Biochemist: What is the target, and where does the antibody sit?

Structural biologist: It is CusF from Pseudomonadaceae, part of a copper and silver efflux system. The site consists mostly of strands and loops. All structures and binding effects here are inferred by computation, not measured.

Biochemist: Here is the target: MNLAHFALATVLLLPTAQAAETATTPAVNQQPTVQTASVTGTVQKLMPEKNRIVIAHGPVPALGWPAMTMGFKATPAQIASLAPGDRIAFEFRSTGMRSTILRIEKR

And the starting Fv: VH: QVQLVQSGAEVKKPGSSVKVSCKASGYTFTSYYMHWVRQAPGQGLEWIGVIDPKDDDEAYNQKFKGRATITADKSTSTAYMELSSLRSEDTAVYYCARGPKYYSNNPNDIAVWGQGTLVTVSS VL: QIQLTQSPSSLSASVGDRVTITCSASSSIENVYWYQQKPGKAPKAWIYKTSNLASGVPSRFSGSGSGTDYTLTISSLQPEDFATYYCQQLGEPFSTFGGGTKVEIK

Structure prediction before any mutation:
Amino acid sequence: MNLAHFALATVLLLPTAQAAETATTPAVNQQPTVQTASVTGTVQKLMPEKNRIVIAHGPVPALGWPAMTMGFKATPAQIASLAPGDRIAFEFRSTGMRSTILRIEKR
Amino acid sequence: QVQLVQSGAEVKKPGSSVKVSCKASGYTFTSYYMHWVRQAPGQGLEWIGVIDPKDDDEAYNQKFKGRATITADKSTSTAYMELSSLRSEDTAVYYCARGPKYYSNNPNDIAVWGQGTLVTVSS
Amino acid sequence: QIQLTQSPSSLSASVGDRVTITCSASSSIENVYWYQQKPGKAPKAWIYKTSNLASGVPSRFSGSGSGTDYTLTISSLQPEDFATYYCQQLGEPFSTFGGGTKVEIK
């Protein structure tokens, strides 16, 4: 009599019925979209302790952004190469508020 | 239950700075954006900027050109807006307003406003 | 950049009238938000995500629209509806307000 009794603990998945409804997503805060764009701007402030540069930048048509002043994540090396008042051209990756400099050049 | 309480009215001279506080209660402070909006006498609403209190990510209306600074203190659930180099045209009621985050999926996305802080700039 | 244009800037209507306020965006947006403001008071959230009434807002108010054209409608104007109404585009990382519509009761 060949009874292979598997003692696989099926208890694992306490079928806590995941009440995960496909509830319609509230329209206000949609999931972030990762986008890349390029723009020019002027360095307003350097925050090396936070790895950030505050930049007054021109419009970003690809993202529908007006001219704004924003904080961007930056590396220590990027920050060290800049001073307030510097005119720059830069490429960044963005999910909106969270934006990271990918490449930066003084103009 | 959700409440934003702002600091009191201020009278300032041109060229000075003002810092308005906004104490949040009744919700998780880091789960929402905090906006600052002003309204000059007899005028409409003007957006100043926004902060994510979780990460200190911030953005500003270019009109203020580096004169506005928005900060948040997570330990006290308090947001701040500082406006420097004040001019008479900066006379306004300044509001903080809680707004939903881009990706929160919060079904209750109703904005909550502070009571407003009158800032008067006069010589 | 997104610009919101409200029309009319002001209106005067009688109790019981149907009132429609428009908010036109310079380019397509996903939603608008409506605020009611009475003199000397902070704005109140009135309609969120285009068509959802905030708590306590009377059912005579409705919101609709998509793309660039949005409306707030009062089906039967009441004296307590005297206020200024603002539309808002709430985006990321920026926000924009319309210029406001002042509603006066004749």

Numbering is sequential along each chain. Is VL Y33F likely to make the antibody stickier toward CusF?

Structural biologist: No, binding is predicted to be unchanged. Neither ring makes a steady target contact from this CDR-L1 position, so the hydroxyl seems dispensable. The starting design remains our template, the best so far, on which each step builds.

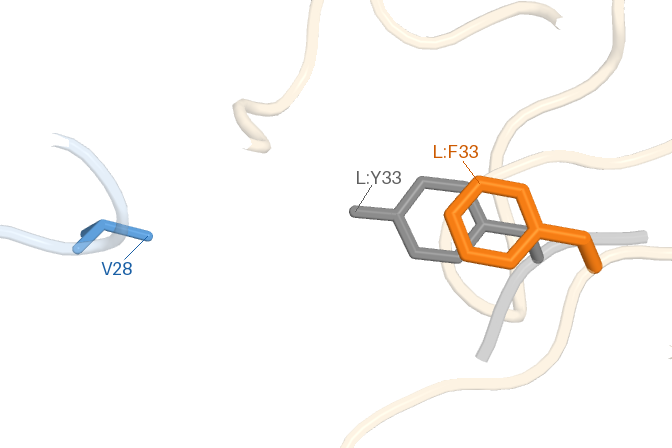
VL Y33F near CusF Val28, with the old side chain gray, the new one orange and the target blue. In every panel, a dashed line is a polar contact in that particular model; only those that persist from model to model count as bonds in the text.

Biochemist: Should I expect VH Y102F to leave binding intact, or change it?

Structural biologist: Expect it to stay intact. In CDR-H3, tyrosine rests against CusF Pro32, while phenylalanine just grazes CusF Gln30. Dropping the hydroxyl apparently matters little, and the template stays.

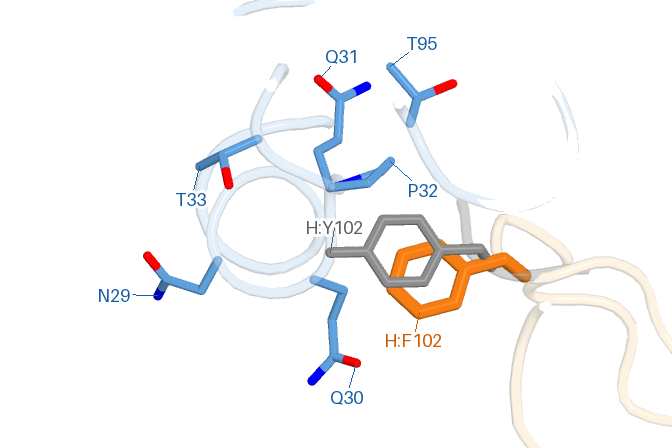
VH Y102F with CusF Gln30, Pro32 and neighbors.

Biochemist: Does VH D56Q strengthen binding?

Structural biologist: No, predicted binding weakens. This CDR-H2 aspartate forms a salt bridge with CusF Lys50, and its backbone hydrogen-bonds to CusF Arg52. Removing its charge may hurt, but the variant cannot be placed reliably, so the cause is uncertain.

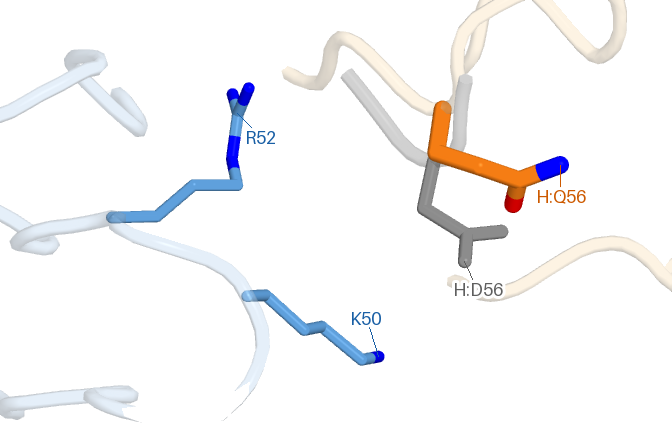
VH D56Q with CusF Lys50 and Arg52.

Biochemist: Is VL E30S likely to make the antibody stickier?

Structural biologist: No, it is predicted to be less sticky. The CDR-L1 glutamate has no lasting target contact, and the serine variant's position is uncertain. The contacts don't explain this loss.

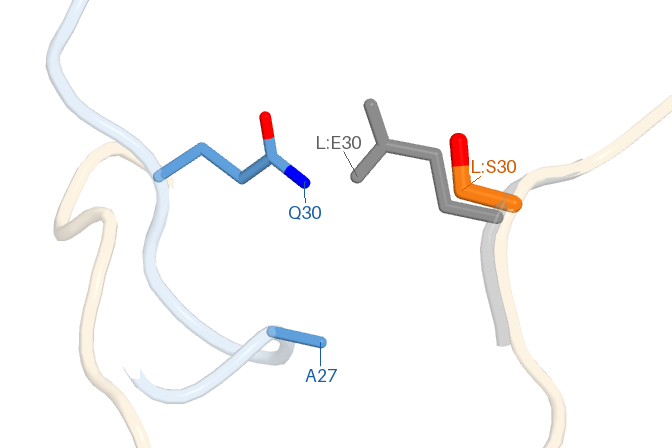
VL E30S, overlaid on the template's pose, near CusF Ala27 and Gln30.

Biochemist: Would VL K49F leave binding intact?

Structural biologist: It changes predicted binding much for the worse. The CDR-L2 lysine only brushes CusF Val28, and with phenylalanine no dependable pose emerges. So faint a contact cannot account for so large a drop.

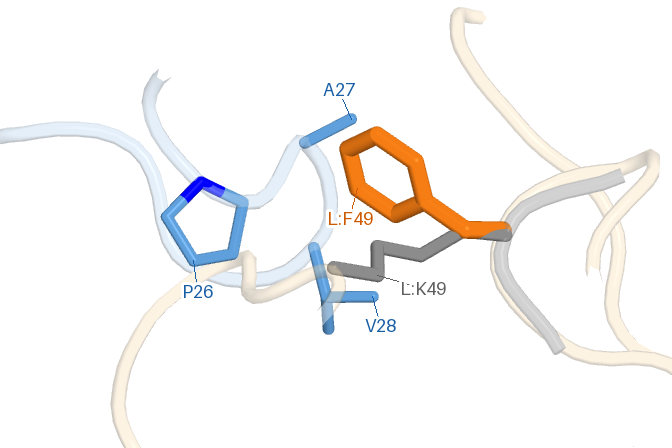
VL K49F, overlaid on the template's pose, near CusF Pro26, Ala27 and Val28.

Biochemist: Does VH E58P strengthen binding?

Structural biologist: No, modelled binding gets far weaker. This CDR-H2 glutamate makes a salt bridge to CusF Arg52 and a backbone-to-backbone hydrogen bond with CusF Gly71. Proline lacks both the charge and the backbone NH, so it could disrupt both interactions, though the variant's pose is unresolved.

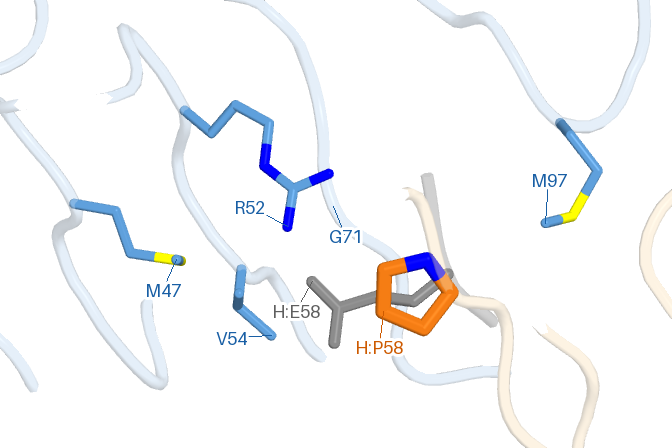
VH E58P, overlaid on the template's pose, with CusF Arg52, Gly71 and neighbors.

Biochemist: Is VH K101Y likely to make it stickier?

Structural biologist: No, the prediction is less sticky. The CDR-H3 lysine has no consistent partner on CusF, and the tyrosine variant has no trustworthy placement, leaving the reason open.

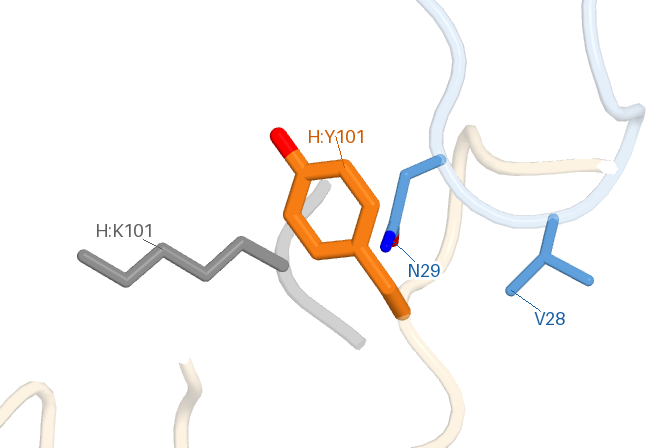
VH K101Y, overlaid on the template's pose, near CusF Val28 and Asn29.

Biochemist: Should I expect VH Y102D to change binding?

Structural biologist: Expect a change for the worse. Aspartate replaces the ring lying against CusF Pro32, and the pose becomes uncertain. Since phenylalanine is tolerated, this position probably prefers an aromatic ring to a small charged group. The template is still the starting design.

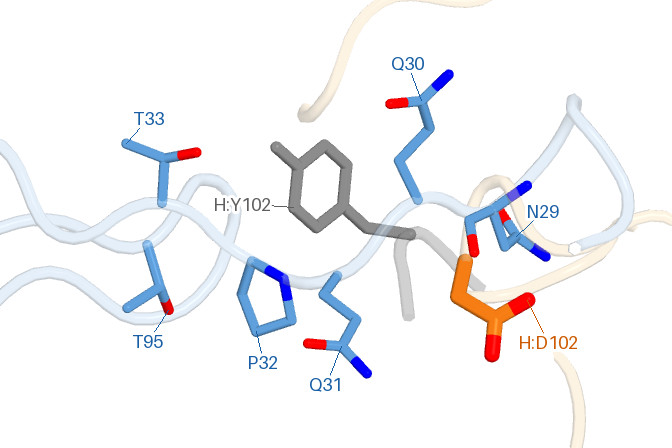
VH Y102D, overlaid on the template's pose, with CusF Gln30, Pro32 and neighbors.

Biochemist: Does VH D55G strengthen binding?

Structural biologist: Yes, it strengthens predicted binding. The CDR-H2 aspartate lies against CusF Arg98 in a salt bridge, whereas glycine merely skims CusF Arg52. The antibody shifts, the backbone of VL Glu92 gains a hydrogen bond to CusF Trp65, and VH Asp56 loses its bridge to CusF Lys50. Glycine's flexibility may permit a fit worth more than those salt bridges. The substitution joins the template.

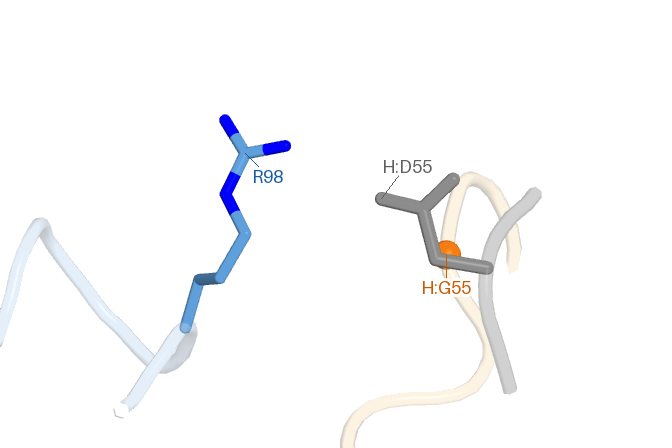
VH D55G with CusF Arg98.

Biochemist: Is VH S104K likely to make it stickier?

Structural biologist: Yes, it is predicted to be stickier. In CDR-H3, serine grazes CusF Ala27, and lysine finds no steady partner. Elsewhere, VH Tyr33 gains a hydrogen bond to the backbone of CusF Met97 and VH Tyr102 settles against CusF Gly96, while VL Pro93 loses its packing with CusF Met70. The benefit therefore looks indirect. This lysine is carried forward.

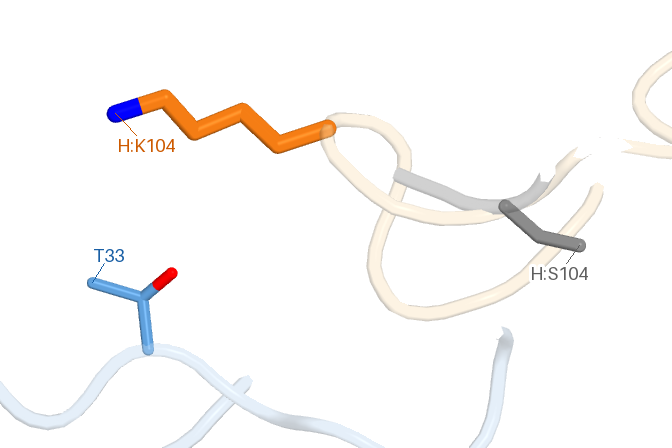
VH S104K near CusF Thr33, with the earlier antibody overlaid on the variant's pose.

Biochemist: Would VL P93F leave binding intact, or change it?

Structural biologist: It changes computed binding for the better. The CDR-L3 proline touches CusF Trp65, Met68 and Met97. Phenylalanine keeps those and reaches CusF Met70, plausibly because flexible methionines mold well around a large aromatic ring.

The pose also moves. VH Gln62 meets CusF Ala56, the backbone of VH Gly66 bonds to CusF Gln44, and VH Tyr103 replaces VH Tyr102 against CusF Pro32. The hydrogen bonds from VH Tyr33 to CusF Met97 and from VH Asp56 to CusF Arg52 disappear. This variant becomes the template.

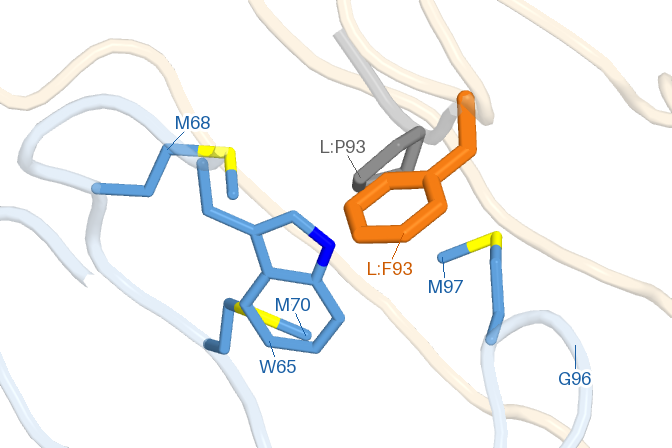
VL P93F with CusF Trp65, Met68, Met70 and Met97, the earlier antibody overlaid on the variant's pose.

Biochemist: Does VH N106F strengthen binding?

Structural biologist: No, predicted binding stays about the same. The CDR-H3 asparagine hardly reaches CusF Pro26, and phenylalanine makes no lasting contact, so the ring seems to add nothing. The template keeps asparagine.

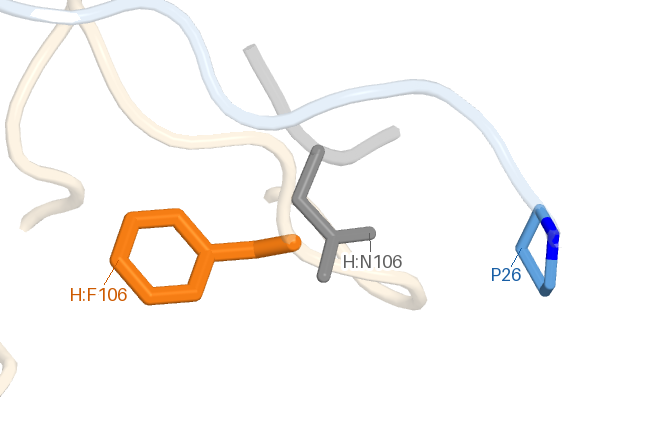
VH N106F near CusF Pro26.

Biochemist: Is VH D57Q likely to make it stickier?

Structural biologist: No, it is modelled as less sticky. Both side chains rest against CusF Met97 and Arg98 from CDR-H2, but only aspartate forms salt bridges with CusF Arg52 and Arg98. That points to the negative charge as the useful feature, and aspartate stays.

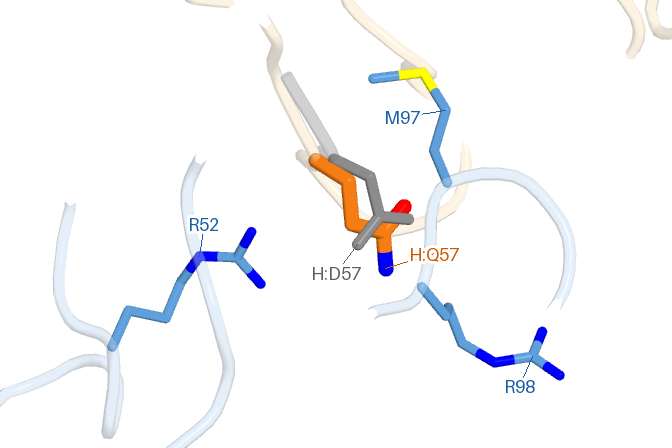
VH D57Q with CusF Arg52, Met97 and Arg98, the template overlaid on the variant's pose.

Biochemist: Should I expect VL F94P to leave binding intact?

Structural biologist: Expect a large change for the worse. This CDR-L3 phenylalanine nestles against CusF Trp65, Pro66 and Met68, and proline holds none of them. As the antibody shifts, VH Asp56 and Glu58 gain contacts around CusF Lys50 and Arg52, but VH Gln62 loses those with CusF Ala56, His57 and Ala67. The ring probably serves as a hydrophobic anchor, though proline may also distort the loop.

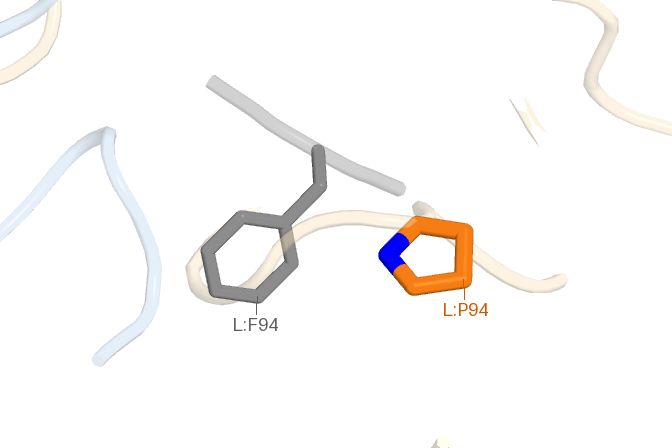
VL F94P, with the template overlaid on the variant's pose and no CusF residue near enough to draw.

Biochemist: Does VH E58D strengthen binding?

Structural biologist: No, computed binding gets weaker. Aspartate retains the salt bridge to CusF Arg52 and the backbone bond with CusF Gly71, but no longer fits snugly against that glycine. The pose shifts, costing VH Gln62 its contact with CusF Ala56 and VH Gly66 its bond to CusF Gln44. Charge alone seems insufficient here, and glutamate's extra reach may let the other contacts form together.

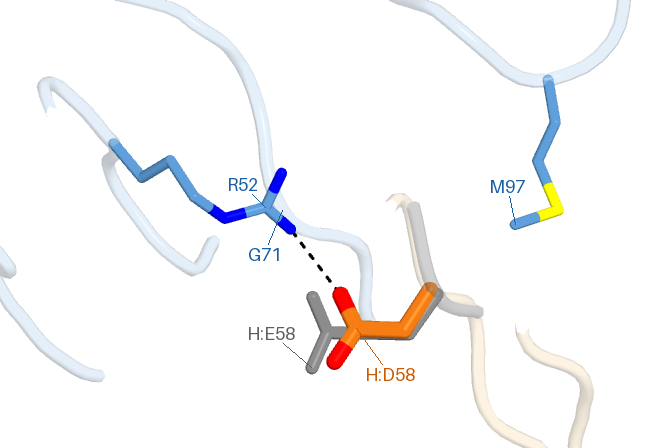
VH E58D with CusF Arg52, Gly71 and Met97, the template overlaid on the variant's pose.

Biochemist: Is VH A59L likely to make it stickier?

Structural biologist: No, it is predicted to be far less sticky. The CDR-H2 alanine lightly touches CusF Met68, Thr69, Met70 and Met97. Leucine presses against CusF Met68 and Met70, and the antibody moves. VL Phe93 gains contact with CusF Gly96, but VH Gln62 parts from CusF Ala56, and CusF Trp65 loses its hydrogen bond with VL Glu92 and its packing with VL Phe94. Leucine probably acts as a wedge in a tight space.

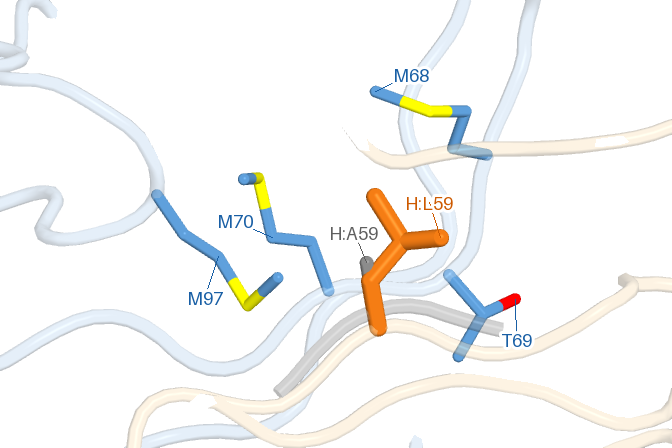
VH A59L with CusF Met68, Thr69, Met70 and Met97.

Biochemist: Which design comes out best overall?

Structural biologist: The one carrying VH D55G, VH S104K and VL P93F. Its predicted binding is far better than the starting design's, and its interface is modelled with confidence.

Its sequence is: VH: QVQLVQSGAEVKKPGSSVKVSCKASGYTFTSYYMHWVRQAPGQGLEWIGVIDPKGDDEAYNQKFKGRATITADKSTSTAYMELSSLRSEDTAVYYCARGPKYYKNNPNDIAVWGQGTLVTVSS VL: QIQLTQSPSSLSASVGDRVTITCSASSSIENVYWYQQKPGKAPKAWIYKTSNLASGVPSRFSGSGSGTDYTLTISSLQPEDFATYYCQQLGEFFSTFGGGTKVEIK

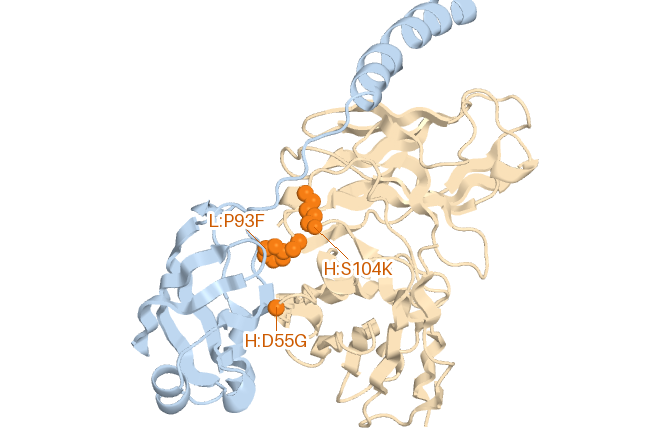
The final complex, with CusF pale blue, the antibody pale orange and the side chains that differ from the start as orange spheres.

Biochemist: So what does CusF want from a binder?

Structural biologist: The predictions favor aromatic rings at VL 93 and 94, against the hydrophobic patch of CusF Trp65, Met68, Met70 and Met97. They also favor acids facing CusF Arg52 and Arg98, specifically aspartate at VH 57 and the longer glutamate at VH 58.

Several positions that no step tests support that core. VH Tyr33 and Val50 cover CusF Met97, VL Glu92 bonds to CusF Trp65, and VH Tyr103 lies against CusF Pro32. The framework contributes too, with VH Tyr60 pairing backbones with CusF Thr69 and VH Gln62 bonding to the backbone of CusF His57 and Met68.

Around these, the models prefer glycine at VH 55, a small residue at VH 59, an aromatic at VH 102 and lysine at VH 104. They argue against proline at VH 58 or VL 94, bulk at VH 59, and neutralizing VH Asp56 or Asp57. They also favor keeping VL Glu30, VL Lys49 and VH Lys101, where the substitutions tried weaken predicted binding even though those residues make little or no contact with CusF.